How does a binder grip a surface where greasy side chains lie among charged ones? It has to cover the hydrocarbon without burying a charge that has no partner. The target here is a cytotoxic translational repressor of a toxin-antitoxin stability system from Nostocales, and the binder is a nanobody. All structures and binding outcomes are computer predictions, not measurements.

Target sequence: MSERYTLRIAKTAEKDLLDLRPKQYKQVVSKILSLQGHPRPQDYAALKGYQGGYRIDQGEYRILYTIDDDNKLVDVFRVGKRNDDEVYKNL

Starting nanobody: QVQLQESGGGLVQAGGSLRLSCVASGRISSFSVMVWFRQAPGKERKFVAAILLSTTKYAESVKGRFTISRDNAKNTVHLQMNSLKPEDTAVYYCHSLDISTGKEYWGKGTQVTVSS

The two are predicted to dock like this:
Amino acid sequence: MSERYTLRIAKTAEKDLLDLRPKQYKQVVSKILSLQGHPRPQDYAALKGYQGGYRIDQGEYRILYTIDDDNKLVDVFRVGKRNDDEVYKNL
Amino acid sequence: QVQLQESGGGLVQAGGSLRLSCVASGRISSFSVMVWFRQAPGKERKFVAAILLSTTKYAESVKGRFTISRDNAKNTVHLQMNSLKPEDTAVYYCHSLDISTGKEYWGKGTQVTVSS
């Protein structure tokens, strides 16, 4: 059985989530919640140049997060469109 | 099982203020999105304000006049409505999407009537 991770959402991601249209919001939130049971799903990838940082996708959206295995923490810190460099701003 | 109950509506003169409250009857995660919507007779339900954790968002028509706030200890969200206009007349609904569970909840609404 997978261990369950605690989910945190950074203020940057809170603002990103509040900007989504309702349909995309529900889809993105469902993907984010899945990280609690599976912090490394098949589509995850490490962020280049960001230690401990990862990305996953939901449709046209990319979710950036960190994993802290020692504390069983997942911290989602950005949500943005996959083809928009803005999602990586201020990393 | 979570139920949302709005209160604080009523009749008020233009320029006046009202404070709406939405109380949950069960536990709501701090990761929930709490939203106020309103619906005037014969119109579509429209977004008013939202709060996720400490981050807020407002419809342009209410910016500077309405303030959404949240008291997680009391499972309550508030909408402070100042400088009310007749155009603000509507049934105001509380809505919650709990990010941690994915469940959605709606209140029954509270009537706000702003007389000129």

Numbering is sequential along each chain, with no antibody numbering scheme. The site is mostly helical. Target L17, L18, Y25, V29 and L33, with L7 and I9 from a strand, offer hydrophobic surface, while K11, E14, K15, D19 and K26 carry charge. Each trial puts mutations into the template, the best nanobody so far, and is judged against it.

Should I prioritize L52->R + T56->V + T101->E when choosing which binders to make?

Prediction: No, binding is expected to fall sharply, and no reliable complex is modelled. In CDR2, L52 lies against target E14, L17 and L18, so arginine may force a charge into a largely greasy spot. T56 only grazes the target, and T101 in CDR3 makes no steady contact, which leaves position 52 the main suspect.

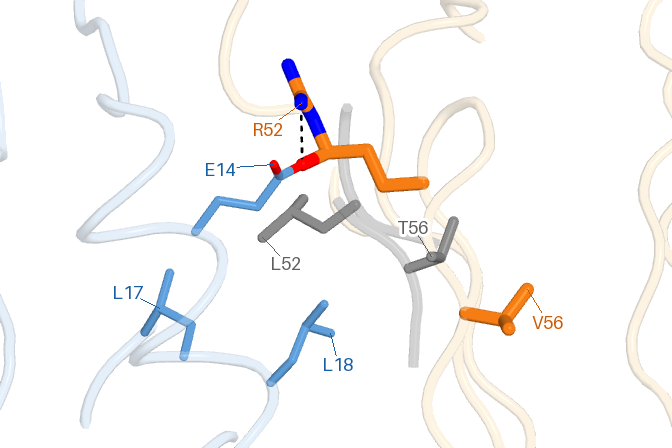
L52->R and T56->V near target E14, L17 and L18, with old side chains gray, new ones orange and target residues blue. Only one of the repeated predictions is pictured each time, with dashes for its possible hydrogen bonds; only those that persist from model to model count as bonds in the text.

Which label fits S54->T: beneficial, detrimental or neutral?

Prediction: Neutral. Threonine gives up the CDR2 serine's hydrogen bond to target K11 and merely brushes K11 and E14. Meanwhile, binder F31 gains a backbone hydrogen bond to target Y25, and binder V33 reaches target L18. The K11 bond appears dispensable or easily offset, and the template stays.

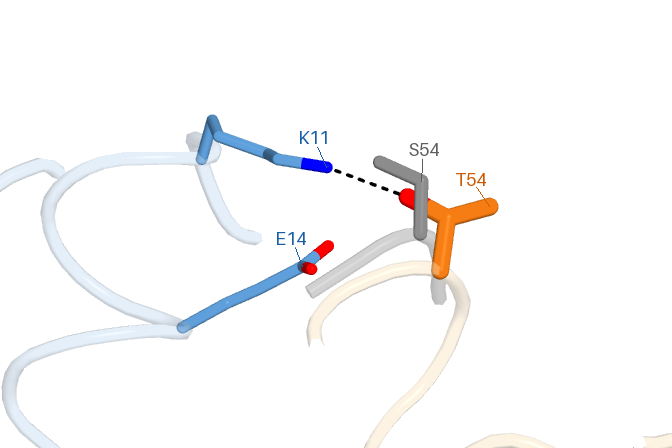
S54->T beside target K11 and E14.

Is F31->S + V33->F + L53->R positive, negative or null for affinity?

Prediction: Strongly negative, most likely, with no trustworthy pose. In CDR1, F31 covers target L7 and I9, and V33 rests on Y25. Serine removes a large hydrophobic surface, and phenylalanine may crowd Y25. L53, against target E14, changes too, so the causes cannot be separated.

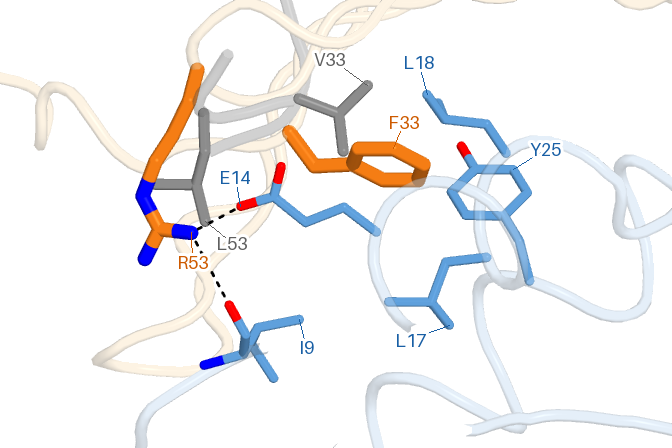
V33->F and L53->R with target I9, E14, L17, L18 and Y25.

Does L53->Y + T56->Y deserve priority?

Prediction: No, predicted binding falls, and the pose becomes uncertain. L53 leans on target E14, while T56 scarcely meets L18. Two aromatic rings may be more than this part of CDR2 can accommodate.

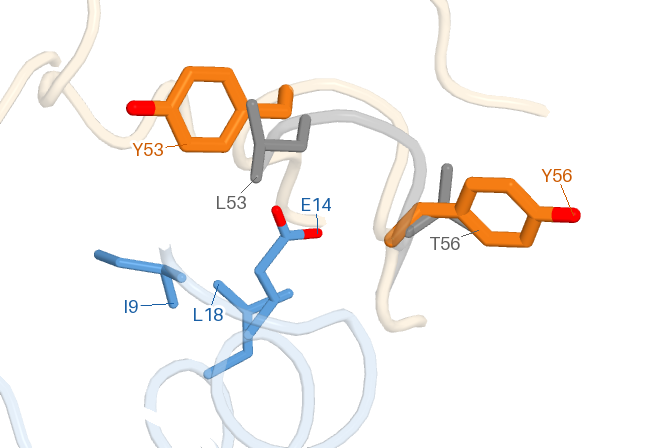
L53->Y and T56->Y with target I9, E14 and L18.

Is L53->I + T55->N + K57->T beneficial, detrimental or neutral?

Prediction: Detrimental, with no dependable placement. Binder T55 hydrogen-bonds to target E14 and packs against E14, K15 and L18. Binder K57 forms a salt bridge with target D19 and bonds to the backbone of L18. Threonine has neither lysine's charge nor its reach, a plausible cost, though the other mutations may contribute.

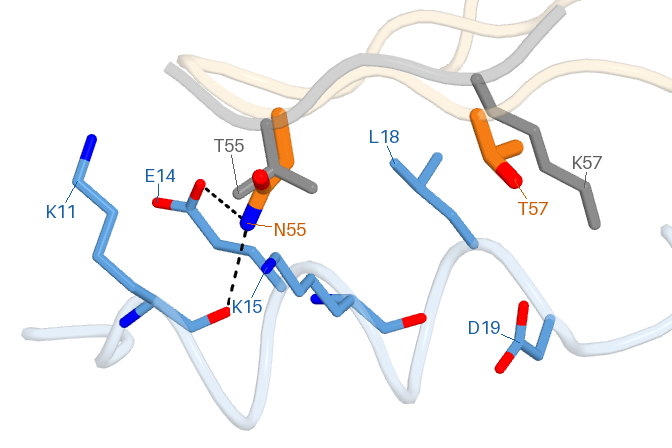
T55->N and K57->T with target K11, E14, K15, L18 and D19.

How does V33->A + S54->Y + T55->D rate for affinity: positive, negative or null?

Prediction: Very negative, most likely, and no convincing complex forms. Aspartate replaces a hydrogen-bond partner of target E14 with a like charge, which probably repels it. Tyrosine also adds bulk near target K11, and alanine offers target Y25 less surface.

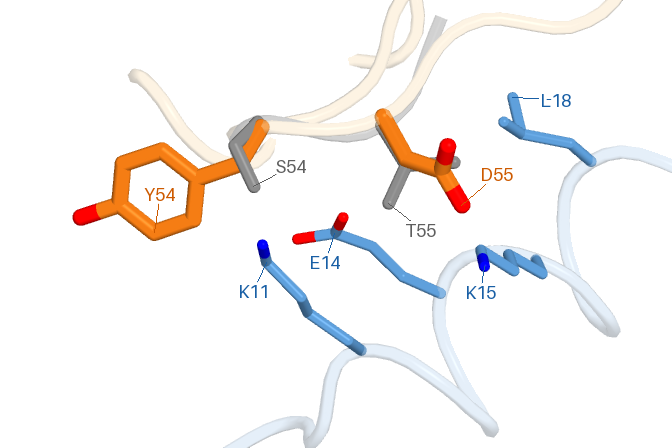
T55->D and S54->Y with target K11, E14, K15 and L18.

Should I put L53->R + S54->T + T55->V high on my list?

Prediction: No particular reason; expected binding is about unchanged. R53 adds a salt bridge to target E14. V55 loses the hydrogen bond to E14 but packs against target K11, E14, K15 and L18, and T54 drops the K11 bond. Gains and losses may cancel. Arginine can evidently fit at 53, so it is unlikely to explain its earlier combination's result alone.

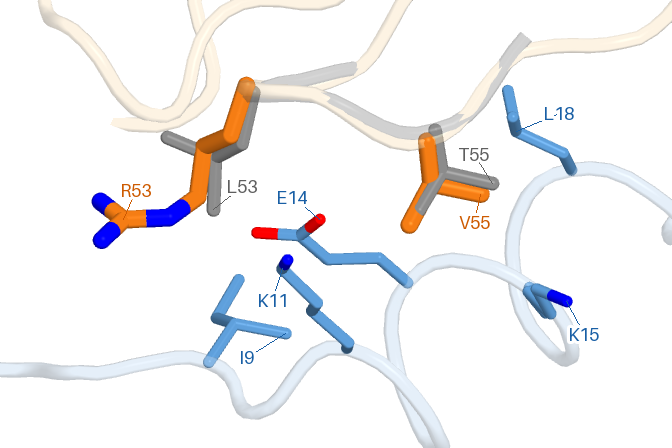
T55->V and L53->R with target I9, K11, E14, K15 and L18.

Would you call I99->P beneficial, detrimental or neutral?

Prediction: Beneficial, and this becomes the template. In CDR3, I99 touches target Y25, V29 and L33, whereas proline touches Y25, K26 and V29. Binder F31 now reaches V29 and L33 and makes a backbone hydrogen bond to Y25, although binder L52 leaves target E14. The compact ring may stiffen CDR3 while making room for CDR1.

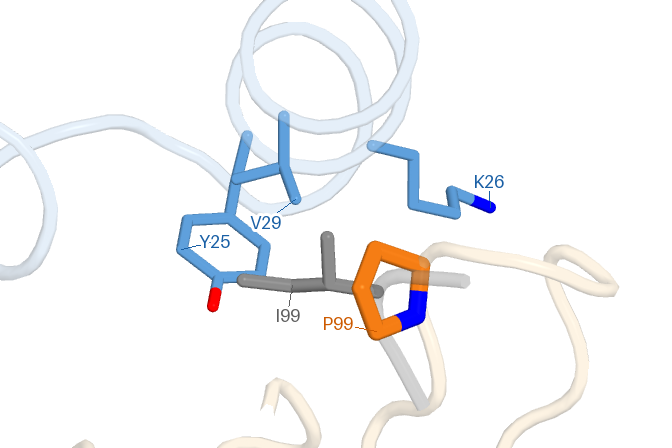
I99->P with target Y25, K26 and V29, the old binder laid onto the new pose.

For affinity, is T56->R + P99->L + G102->S positive, negative or null?

Prediction: Heavily negative, most likely, with no reliable pose. Leucine removes the proline lying against target Y25, K26 and V29, perhaps loosening the loop. G102, whose backbone bonds to target K26, and the peripheral T56 also change, so the cause remains open.

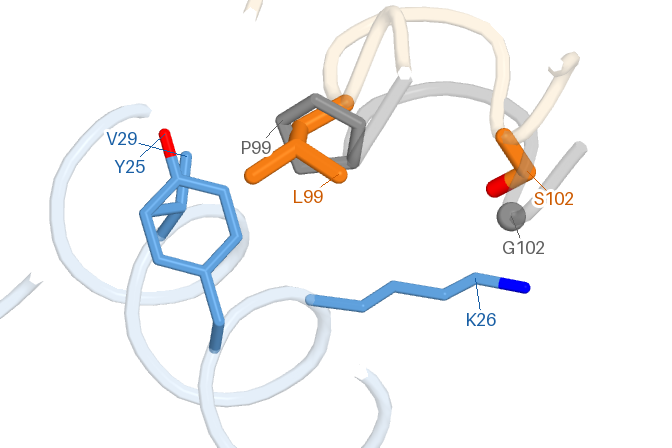
P99->L and G102->S with target Y25, K26 and V29.

Is F31->D + S54->V + L97->G worth prioritizing?

Prediction: No, computed binding drops steeply, and the nanobody has no settled placement. F31 spans target L7, I9, V29 and L33, a poor environment for a carboxylate. Glycine strips away the CDR3 leucine that covers target P22, Y25 and K26, and valine removes the hydroxyl facing K11. Losing two hydrophobic supports probably matters most.

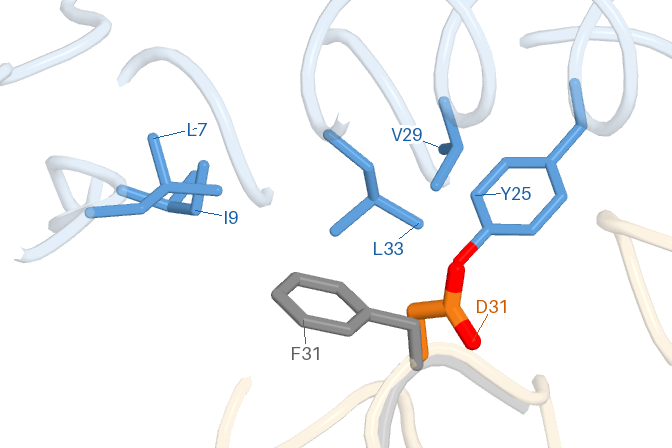
F31->D with target L7, I9, Y25, V29 and L33, the variant laid onto the earlier design's pose.

Which label suits T56->P + K57->N + G102->S: beneficial, detrimental or neutral?

Prediction: Detrimental. Neutral N57 only skims target L18 and D19, losing lysine's salt bridge. P56 grazes L18 as threonine does, and S102 keeps the backbone bond to target K26. The missing charge pair is the clearest explanation, though proline could also strain CDR2.

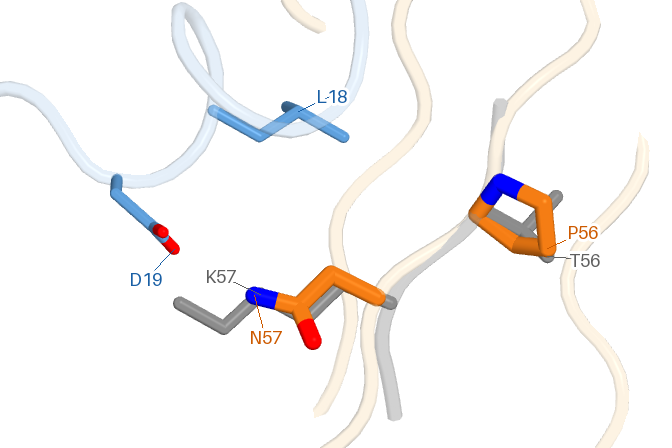
K57->N and T56->P beside target L18 and D19.

Does F31->T + V33->T + S54->K rate as positive, negative or null for affinity?

Prediction: Strongly negative, most likely, without a credible pose. Threonine is too small to replace F31 across the target's hydrophobic patch, and at 33 it brings a hydroxyl toward target L18 and Y25. K54 may also repel target K11. Any of these could contribute.

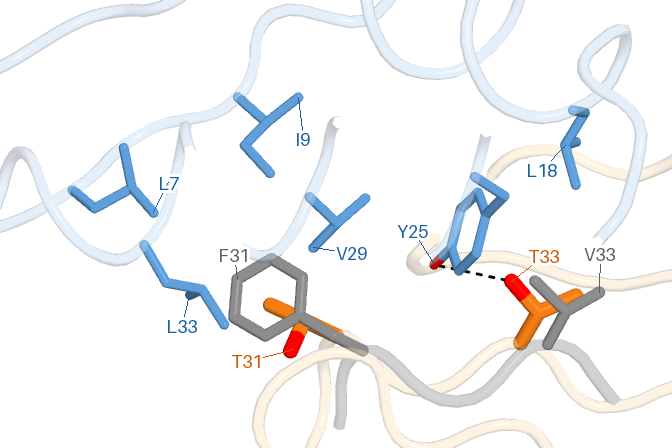
F31->T and V33->T with target L7, I9, L18, Y25, V29 and L33.

Should I prioritize A50->S + T55->S?

Prediction: Yes, predicted binding rises, and both mutations enter the template. S55 keeps threonine's backbone and side-chain hydrogen bonds to target E14 but stops packing against K15 and L18. Neighbouring S54 gains a backbone bond to E14. Position 50 in CDR2 hardly touches target L18 before or after, so the contacts point toward 55.

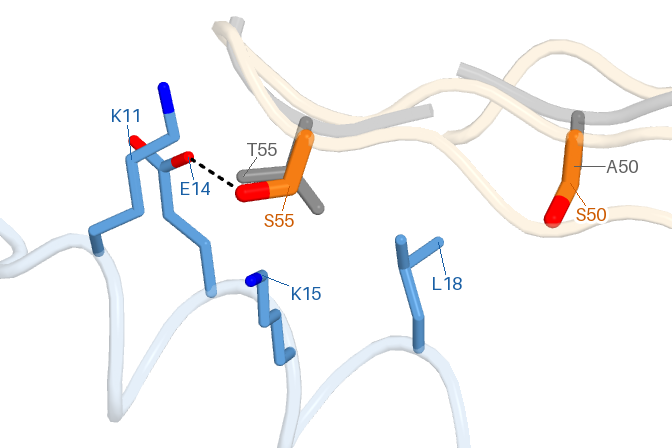
T55->S and A50->S with target K11, E14, K15 and L18.

Is V33->A alone beneficial, detrimental or neutral?

Prediction: Detrimental. Alanine still lies against target Y25 and adds a backbone hydrogen bond to it. Binder K57 gains contact with target L18, while binder S54 loses its bond to target K11. These exchanges do not clearly explain the decline, though the smaller side chain may pack less snugly.

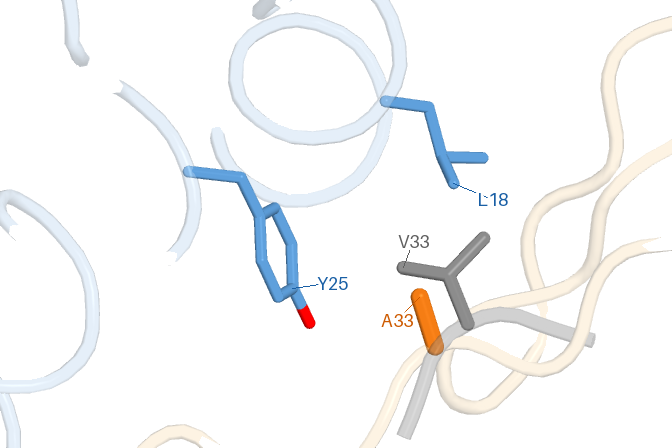
V33->A beside target L18 and Y25.

What is the effect of S55->T on affinity: positive, negative or null?

Prediction: Negative, most likely. Threonine regains packing against target K15 and L18 and hydrogen-bonds to K11 and E14, but the backbone bond from 55 to E14 disappears, as do both bonds from binder S54 to E14. This reversal isolates a predicted advantage for serine over threonine. The extra methyl group may keep the loop from settling around the glutamate.

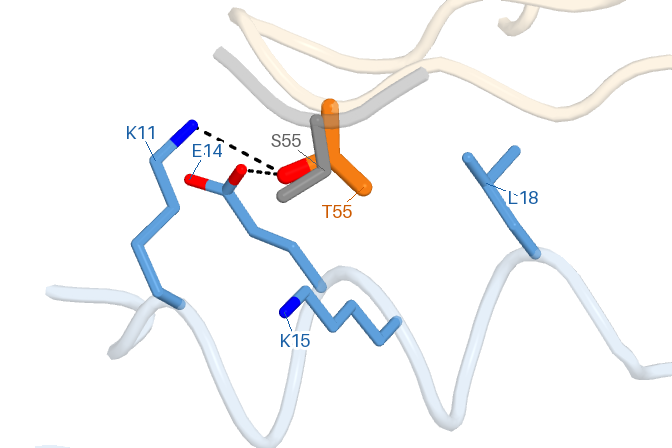
S55->T with target K11, E14, K15 and L18.

Should T56->S + G102->M move up my list?

Prediction: No particular reason; modelled binding barely changes, and the template stays. M102 keeps the backbone bond to target K26 and adds packing against it, while S56 remains marginal to target L18. Binder K57 picks up L18, and binder S54 lets go of target K11. A bond made through the backbone seems to tolerate a new side chain.

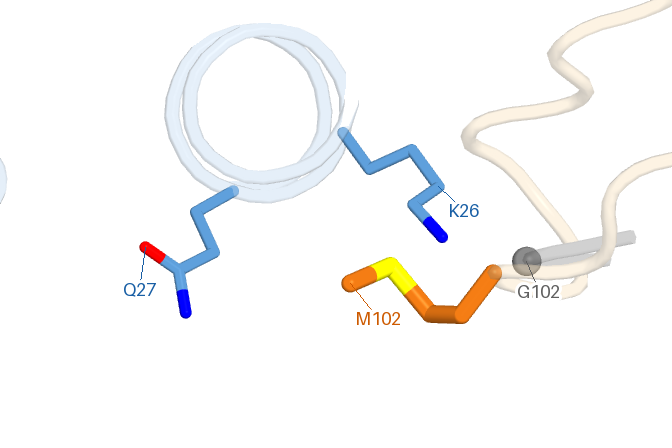
G102->M beside target K26 and Q27.

Would you label L52->F + S55->R + T56->W beneficial, detrimental or neutral?

Prediction: Highly detrimental, with no dependable complex. L52 fits against target L17, L18 and Y25, and S55 sits close against E14. Arginine could in principle pair with that glutamate, but three enlarged side chains probably overcrowd CDR2.

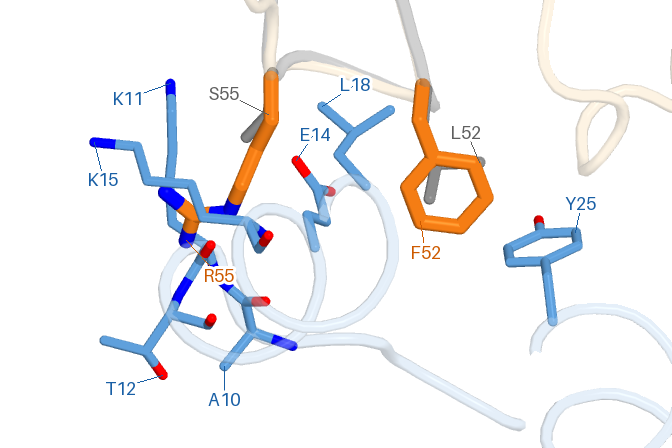
L52->F and S55->R with target A10, K11, T12, E14, K15, L18 and Y25, the variant laid onto the earlier design's pose.

Is F31->Y + V33->A + E104->D positive, negative or null for affinity?

Prediction: Positive, most likely, and all three join the template. Y31 keeps target L7, I9 and L33 and the backbone bond to Y25, but leaves V29. A33 adds its own backbone bond to Y25. In CDR3, the shorter D104 retains the salt bridge to target K26 without packing against it, and binder P99 shifts from Y25 to K26. Since V33->A alone is unfavorable, the gain presumably comes from the other mutations or from the combination.

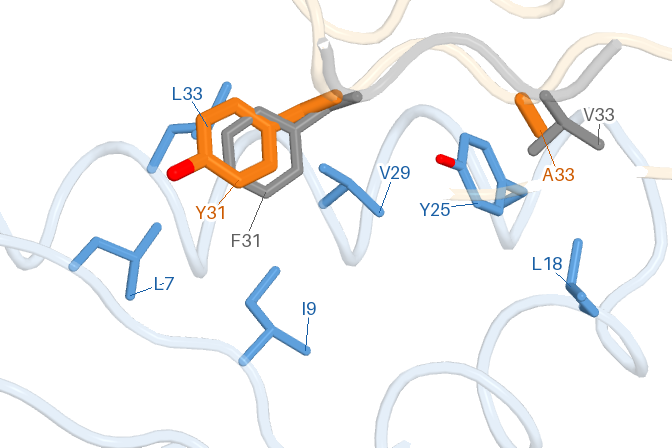
F31->Y and V33->A with target L7, I9, L18, Y25, V29 and L33.

Should I prioritize Y31->W + S55->A + D104->E?

Prediction: No, binding is expected to fall sharply. W31 keeps tyrosine's contacts and adds target V29, and E104 still pairs with target K26. However, A55 loses the side-chain hydrogen bond to target E14 while gaining packing on K15 and L18. Binder A33 loses its backbone bond to Y25, and binder P99 leaves K26. The missing hydroxyl or displacement by the larger ring could be responsible.

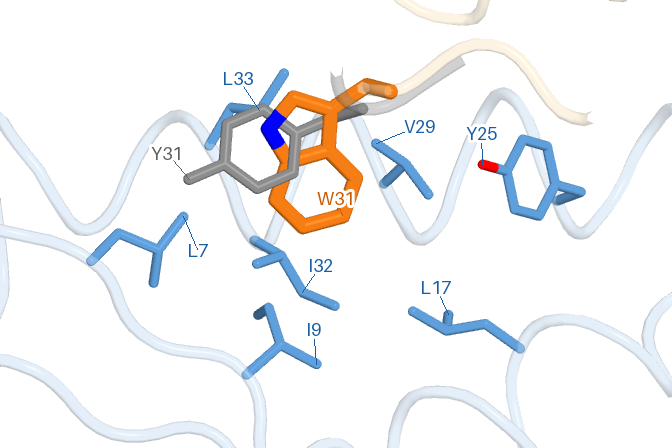
Y31->W with target L7, I9, L17, Y25, V29, I32 and L33.

The best design carries F31->Y + V33->A + A50->S + T55->S + I99->P + E104->D. It has a confidently modelled interface and is predicted to bind far better than the starting nanobody.

Its sequence: QVQLQESGGGLVQAGGSLRLSCVASGRISSYSAMVWFRQAPGKERKFVASILLSSTKYAESVKGRFTISRDNAKNTVHLQMNSLKPEDTAVYYCHSLDPSTGKDYWGKGTQVTVSS

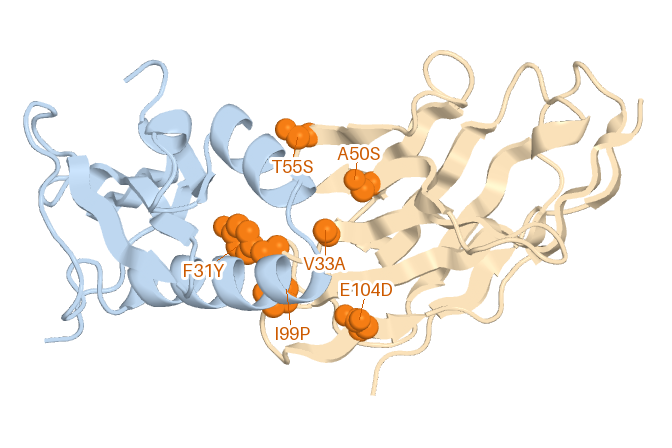
The whole final complex, with the target pale blue, the binder pale orange and side chains that differ from the start as orange spheres.

The predictions favor a hydrophobic centre flanked by well-matched polar groups. Binder position 31 suits tyrosine or phenylalanine over target L7, I9 and L33. Leucines at 52 and 97 and a small residue at 33 surround target Y25, although alanine at 33 is favored only alongside Y31 and D104. Proline is preferred at 99, against target K26 and V29.

On the polar side, the models favor serines at binder 54 and 55 bonding to target E14, lysine at 57 pairing with target D19, and an acidic residue at 104 pairing with target K26. Positions 53, 56 and 102 accept some variation.

The changes to avoid, inferred mostly from combined mutations, are small or charged residues at 31, charge at 52, an acid at 55, loss of lysine at 57 or leucine at 97, and several bulky residues in CDR2. At position 55, the predictions favor preserving the hydrogen bonds around target E14 over adding more packing.